The target is a bacterial 6-carboxy-5,6,7,8-tetrahydropterin synthase.

Target sequence: MYAVAVEREFIARHALGGDAPAAEQAPHAHAYRVECRVSGPRLDGQGYLVDLDRLAAALEAAIAGLRDRLLNELAEFRGVNPSLEHLARVVCARVRASGTVPEGCRLAVTAWESRQAWASFAEDG

Starting nanobody, numbered sequentially along the chain: DVQLQESGGGLVQAGGSLRLSCAASGSISDFNFVGWWRQAPGKEREFVARILLGTSIRLADSVKGRFTISIDSAENTLALQMNRLKPEDTAVYYCFALEGSLYWGQGTQVTVSS

Computed backbone of the complex, before any changes:
């Protein structure tokens, strides 16, 4: 299986509900890093799995509406905590919808809010 | 918020043609990604075609040579010209835009009879 990835960083805010500590219940900012990874068994006639410039454009388009926003206010996060897992899923869905990922390829998005903690969401093609 | 509305679906015989249109509430040529997905009964949504930054076109392998995607600047619409239609092209066709957020139209039914 071949794999390629692109990544971006952005700042957004969130507030956690429920039993979260009081400091987490107020809106606060995080620096997120997201990696968009495509893997699959076949290269095209030029030896590429996917055009990395187009994949980077899709990732940028996927996160542009998240930058500097309170994630709790976005439609995709209504009714759920804007956890790192949900963030990874939302970015994955947006990149998939762009039509950039070739048929038969796996798409995985990994999101970090620190050097040690990450979440990932993946879909087969 | 971007609002998208598809039109042009209908019933057509195999080998025939249809032209779908998608009207947008903003200038469609300014969108990063615009395009079409489709969903046949009992199947997952399937990519059809998209335009990136008004110029870079990608078509699904299953429709290459038969479908054409374009922007009509005069009408401010995204168009999908579908030629040599086959029964397996039967689906609800959705317009999408990825511009800050992901937006979908309501869908338009295309039915290709044998």
């Amino acid at each position: 299986m071949y794999a390629v990835a692109v990544e971006r960083e952005f700042i957004a805010r969130h507030a956690l509900g429920g039993d979260a500590p009081a400091a987490e219940q107020a809106p606060h900012a995080h620096a997120y890093r997201v990696e968009c990874r495509v893997s699959g068994p076949r290269l095209d006639g030029q030896g590429y799995l996917v055009d990395l410039d187009r994949l980077a454009a899709a990732l940028e388009a996927a996160i542009a509406g998240l930058r500097d926003r309170l994630l709790n206010e976005l439609a995709e996060f209504r009714g759920v905590n804007p956890s790192l897992e949900h963030l990874a899923r939302v970015v994955c869905a947006r990149v998939r919808a762009s039509g950039t990922v070739p048929e038969g390829c796996r798409l995985a998005v990994t999101a970090w809010e620190s050097r040690q903690a990450w979440a990932s969401f993946a879909e087969d093609g | 918020d971007v609002q998208l509305q598809e039109s042009g679906g209908g019933l057509v015989q195999a080998g025939g043609s249809l032209r779908l249109s998608c009207a947008a509430s903003g200038s469609i040529s300014d969108f990063n990604f615009v395009g079409w997905w489709r969903q046949a009964p009992g199947k997952e949504r399937e990519f059809v075609a998209r335009i990136l930054l008004g110029t870079s076109i990608r078509l699904a392998d299953s429709v290459k040579g038969r479908f054409t995607i374009s922007i009509d600047s005069a009408e401010n619409t995204l168009a999908l010209q579908m030629n040599r239609l086959k029964p397996e092209d039967t689906a609800v066709y959705y317009c999408f835009a990825l511009e800050g957020s992901l937006y979908w139209g309501q869908g338009t039914q295309v039915t290709v009879s044998s």

All structures and outcomes are computed, and no statement about binding has been tested by experiment.

The first design, R58L in CDR2, outperforms the starting nanobody in silico by a wide margin. Binder Arg58 hydrogen-bonds to the backbone of target Gly99, whereas leucine only grazes the target at Arg54 and the Ser98–Thr100 stretch. The pose shifts: binder Asp1 forms a salt bridge with target Arg78, and binder Phe47 and Arg50 engage target Ser98. Binder Arg50 also moves away from the like-charged target Arg54. The gain may come from this repositioning and from removing a positive charge near Arg54. This design becomes the parent.

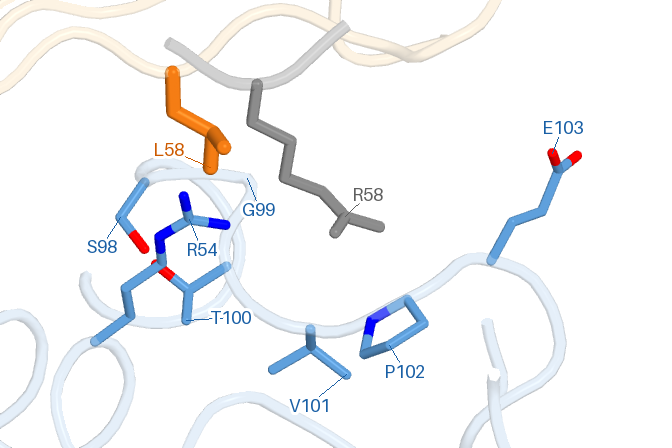
R58L beside target Arg54 and Ser98–Glu103, with the old side chain in gray, the new one in orange and target residues in blue. Here and below, any dashes link polar atoms that lie close in one sampled model; a bond that most other predictions lack is treated as absent in the text.

Predicted affinity increases with G54N+S56D, both in CDR2. Binder position 54 makes no stable contact before or after, but Asp56 forms a salt bridge with target Arg54, which serine does not reach in the parent. The backbone of binder Ile57 also hydrogen-bonds to that arginine, although binder Arg50 is again close to it. Charge pairing is the likely benefit, but the substitutions are not tested separately. Both are carried forward in the new parent.

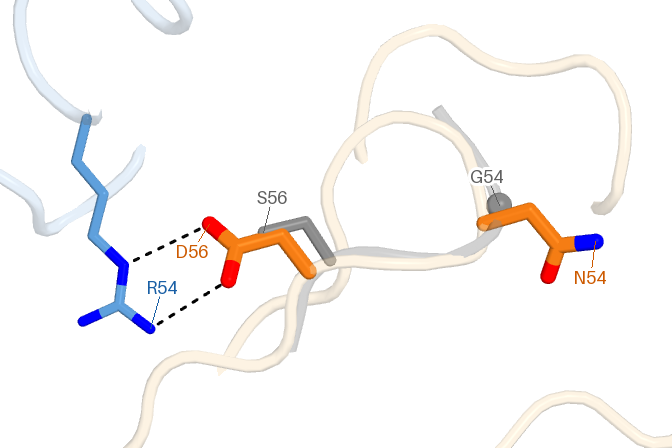
G54N+S56D with target Arg54.

D56S+L58I is inferior by the score. Binder Ser56 gives up the salt bridge to target Arg54, and the neighboring backbone hydrogen bond disappears. The β-branched Ile58 lies against target Arg54 and Thr100 instead of Gly99. Either change could account for the decline, and the parent is retained.

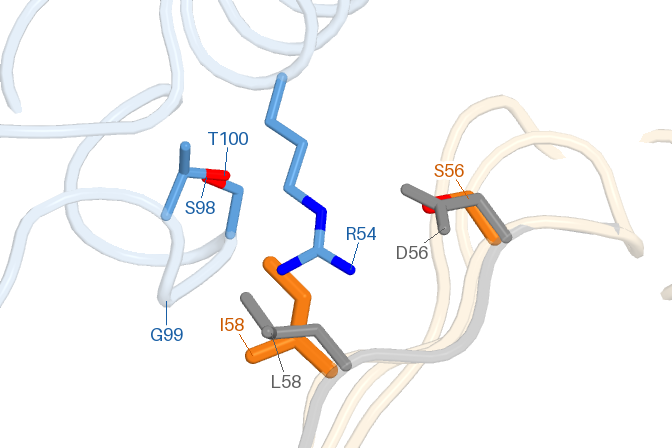
D56S+L58I with target Arg54 and Ser98–Thr100.

The calculation strongly disfavors F96M+L102Y in CDR3, which yields no reliable binding mode. In the parent, binder Phe96 and Leu102 both rest on target Ala97, and Leu102 also meets Arg94 on the same helix. A flexible methionine and a larger, more polar tyrosine may fit this surface poorly.

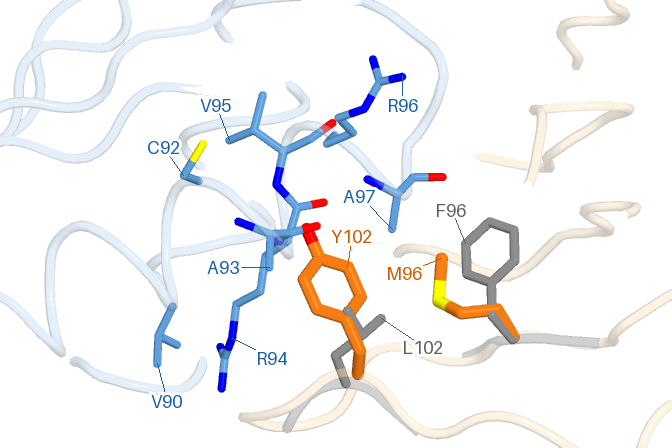
F96M+L102Y overlaid on the parent pose, with target Val90 and Cys92–Ala97.

For S101V+Y103L, also in CDR3, the predicted effect is strongly negative. Binder Ser101 hydrogen-bonds to target Glu76 and the backbone of Ala75, while valine, lacking a hydroxyl, merely leans on Glu76. Leu103 loses the tyrosine's contact with target Ala75, and the salt bridge from binder Asp1 breaks. Both polar and nonpolar contacts at this end of the interface are thus weakened.

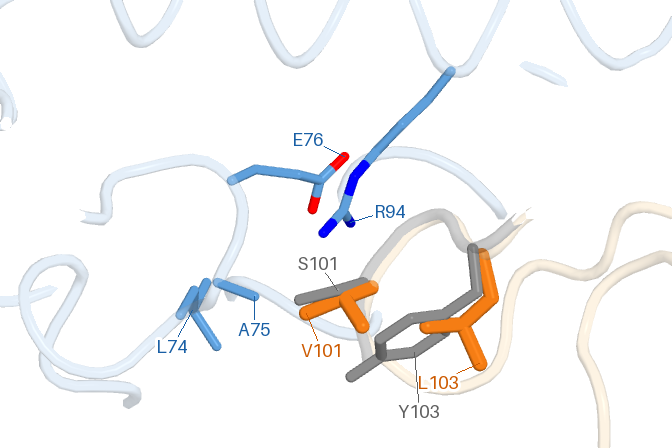
S101V+Y103L with target Leu74–Glu76 and Arg94.

R50Y+L98I greatly underperforms in silico, and the nanobody cannot be placed with confidence. Despite its proximity to target Arg54, binder Arg50 in CDR2 supplies hydrogen bonds to target Thr100 and the Ser98 backbone. Binder Leu98 in CDR3 bridges target Ala61 and Arg94. Tyrosine may fail to reproduce the bonds, or isoleucine may have the wrong shape for the gap.

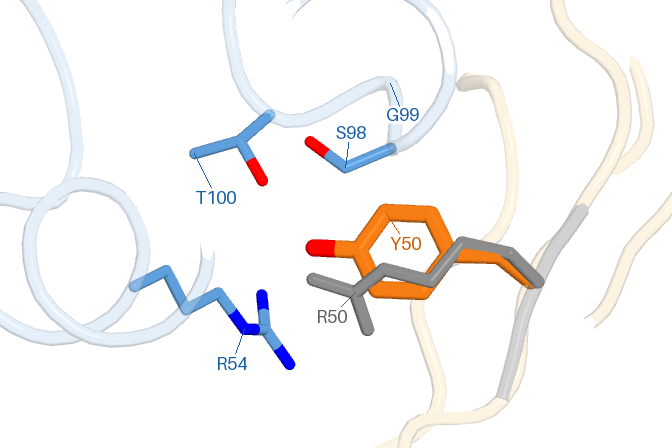
R50Y overlaid on the parent pose, with target Arg54 and Ser98–Thr100.

N32T+D56S leaves predicted affinity essentially unchanged. In CDR1, threonine settles against target Ala61, which binder Asn32 only brushes, while Ser56 again forfeits the salt bridge to target Arg54. Binder Leu102 gains contact with target Ala93, and Leu98 loses it with Ala61. Either the new packing offsets the lost bridge or the bridge contributes only modestly. The parent stays.

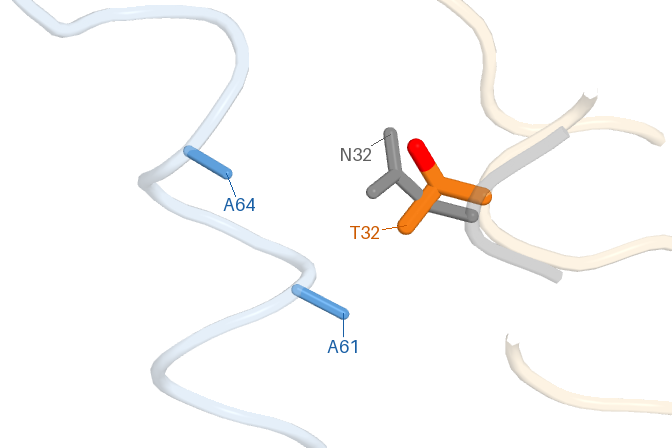
N32T with target Ala61 and Ala64.

L58W+Y103H is far inferior by the score. Binder Trp58 contacts target Arg54 and hydrogen-bonds to the Gly99 backbone, but binder Ile57 loses its bond to Arg54. His103 does not maintain the tyrosine's contact with target Ala75. The bulky indole may disturb CDR2, though its effect cannot be separated from that of the histidine.

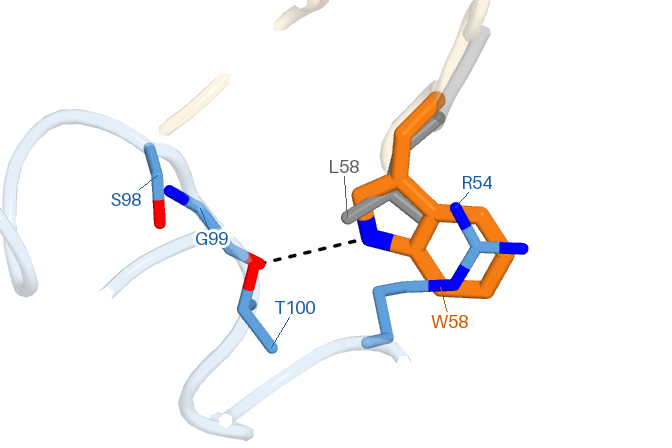
L58W with target Arg54 and Ser98–Thr100.

Predicted affinity decreases sharply with S101R+L102G, and no dependable complex emerges. Glycine removes the binder side chain that covers target Arg94 and Ala97. Arginine replaces the small serine that bonds to target Ala75 and Glu76, and it may be too long for the site despite complementing the glutamate's charge.

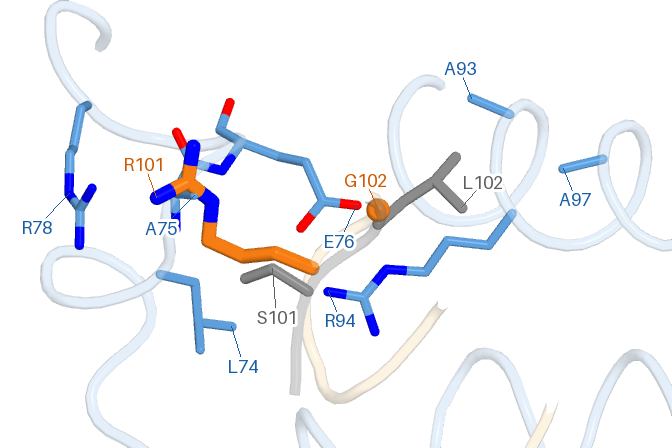
S101R+L102G overlaid on the parent pose, with target Leu74–Glu76, Arg78, Ala93, Arg94 and Ala97.

F33S+S101D is heavily disfavored by the calculation. Binder Phe33 in CDR1 spans target Ala61, Ala97 and Ser98, and serine holds none of these contacts. Asp101 hydrogen-bonds to the target backbone at Ala75 and Glu76 but places a negative charge beside the glutamate. Lost hydrophobic packing and charge repulsion are both plausible causes.

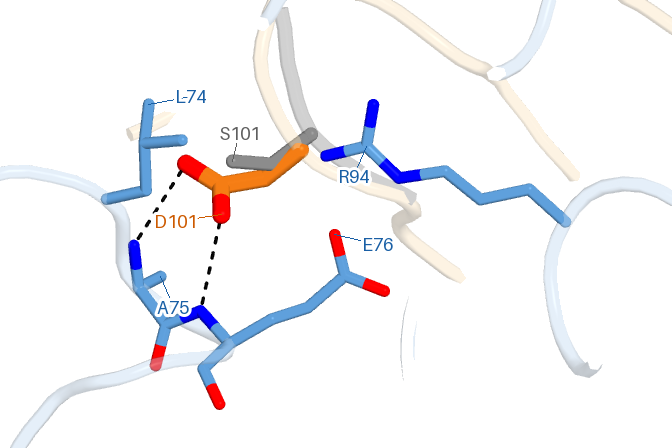
S101D with target Leu74–Glu76 and Arg94.

The predicted effect of N32F+F33I is neutral. Binder Phe32 covers target Ala61 and Ala64 more fully than asparagine does. Ile33 keeps target Ala61 and Ser98 but releases Ala97, which binder Trp104 now touches. This alanine-rich surface appears to tolerate some redistribution of hydrophobic bulk. The pair is not carried forward.

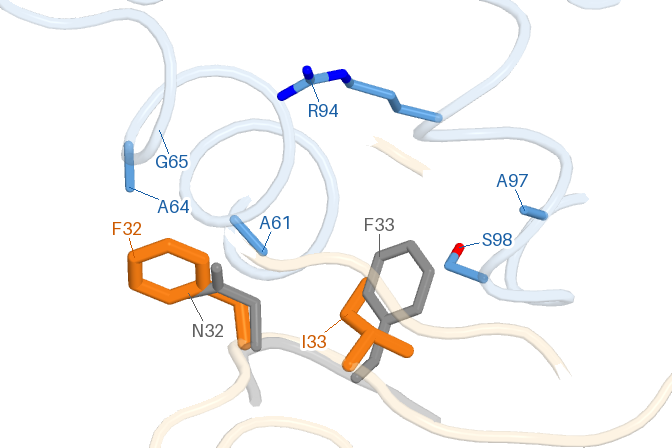
N32F+F33I with target Ala61, Ala64, Gly65, Arg94, Ala97 and Ser98.

L58G alone underperforms the parent in silico by a large margin. Without a side chain, binder position 58 no longer contacts target Gly99, and the bond from binder Ile57 to target Arg54 is lost. A new hydrogen bond from binder Asn32 to the target Ala61 backbone does not compensate. Leucine therefore seems to do more than replace a charge, probably by filling space and steadying CDR2.

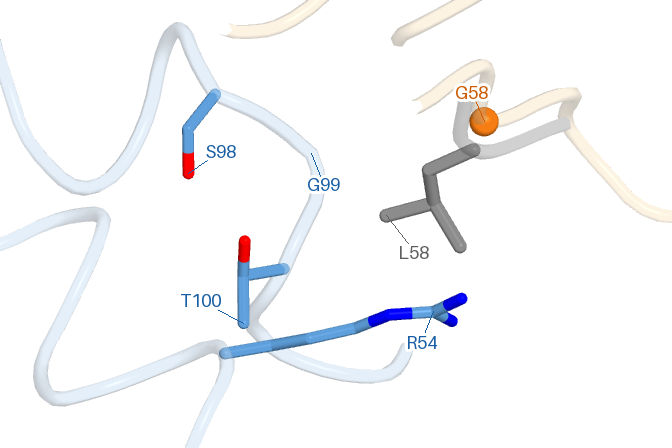
L58G with target Arg54 and Ser98–Thr100.

Another single substitution, S101N, decreases predicted affinity. Asparagine keeps the hydrogen bond to the target Ala75 backbone and touches Leu74, but loses the bond to Glu76. Binder Tyr103 also leaves target Ala75. The compact serine hydroxyl appears to suit this site better than a longer amide.

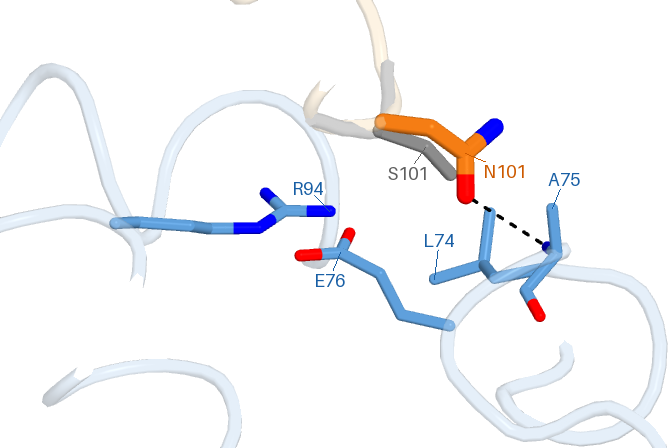
S101N with target Leu74–Glu76 and Arg94.

L58R+F96A has a large negative predicted effect. The restored binder Arg58 regains its hydrogen bond to the target Gly99 backbone but sits near the like-charged Arg54. Ala96 is too short to reach target Ala97, and binder Phe33 and Phe47 each lose some packing. The result agrees with the earlier preference for Leu58, although the missing aromatic ring may also contribute.

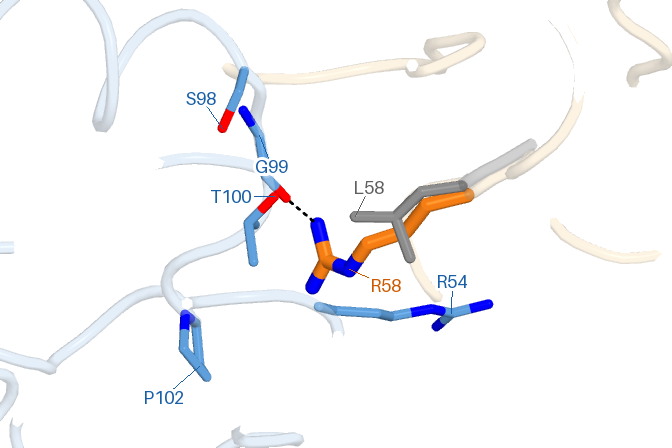
L58R with target Arg54, Ser98–Thr100 and Pro102.

The calculation disfavors F33L+L102F. Binder Leu33 retains only target Ser98, losing Ala61 and Ala97. Phe102 preserves the leucine's contacts and adds one with target Glu76, but binder Ser101 loses its hydrogen bond to that glutamate and Tyr103 leaves target Ala75. Reduced coverage by CDR1 or crowding in CDR3 could explain the decline.

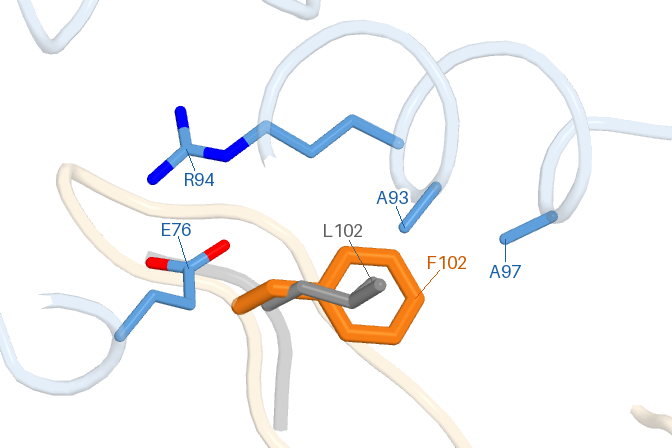
L102F with target Glu76, Ala93, Arg94 and Ala97.

L58T+L102R is markedly inferior by the score, with no well-defined pose. Both binder leucines give way to polar residues. Threonine offers less nonpolar surface to target Gly99, and arginine would bring a positive charge next to target Arg94. Either could destabilize the modelled complex.

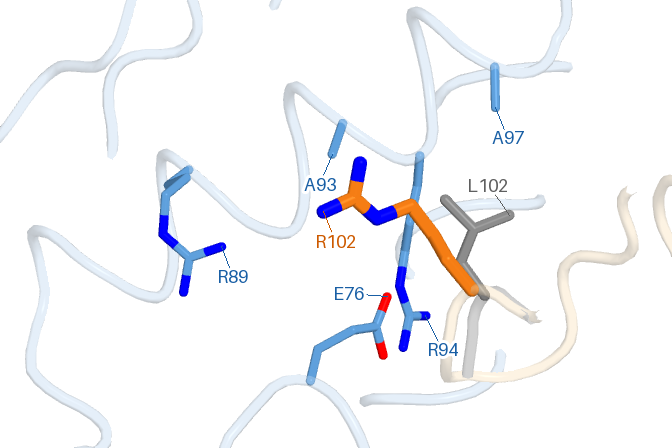
L102R overlaid on the parent pose, with target Glu76, Arg89, Ala93, Arg94 and Ala97.

F33I+G100D outperforms the parent in silico. Binder Asp100 in CDR3 keeps the glycine's backbone hydrogen bond to target Arg94 and adds a salt bridge to Arg69 and contact with Leu74. Ile33 again holds target Ala61 and Ser98 without Ala97, and binder Tyr103 leaves target Ala75. Because F33I was part of a neutral pair earlier, the new salt bridge is the likelier source of the gain, but no design isolates it. Both substitutions are kept.

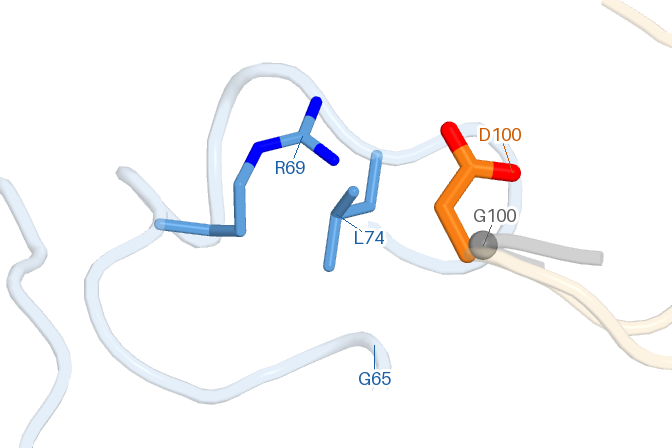
G100D with target Gly65, Arg69 and Leu74.

This design, F33I+G54N+S56D+R58L+G100D relative to the start, is the best overall. It is far superior to the starting nanobody by the score, and its interface is predicted with confidence.

Final sequence: DVQLQESGGGLVQAGGSLRLSCAASGSISDFNIVGWWRQAPGKEREFVARILLNTDILLADSVKGRFTISIDSAENTLALQMNRLKPEDTAVYYCFALEDSLYWGQGTQVTVSS

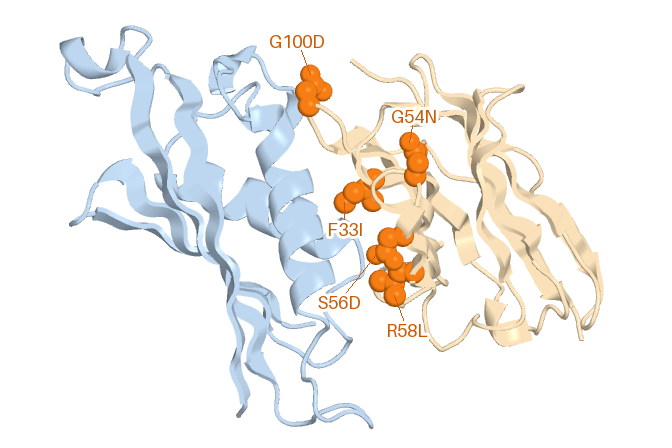
The final complex, with the target in pale blue, the binder in pale orange and the side chains that differ from the start as orange spheres.

The predictions favor a binder that covers target Ala61, Arg94, Ala97 and the Ser98–Gly99 segment with hydrophobic side chains. Phenylalanine or isoleucine at binder position 33, together with Trp37, Phe47, Phe96, Leu98 and Leu102, provides this coverage. Leucine at position 58 has the most direct support, as it is strongly favored over both arginine and glycine in single substitutions. Around this core, the favored designs pair binder Asp1, Asp56 and Asp100 with target Arg78, Arg54 and Arg69, respectively. They also retain binder Arg50 for hydrogen bonds to target Ser98 and Thr100, and the small, polar Ser101 against target Ala75 and Glu76.

The calculations argue against stripping the hydrophobic side chains at binder positions 33, 58, 96 and 102, and against enlarging Ser101. They also disfavor designs that add positive charge near target Arg54 or Arg94, or negative charge beside Glu76. Most of these preferences are inferred from paired substitutions and are less certain than those for Leu58 and Ser101.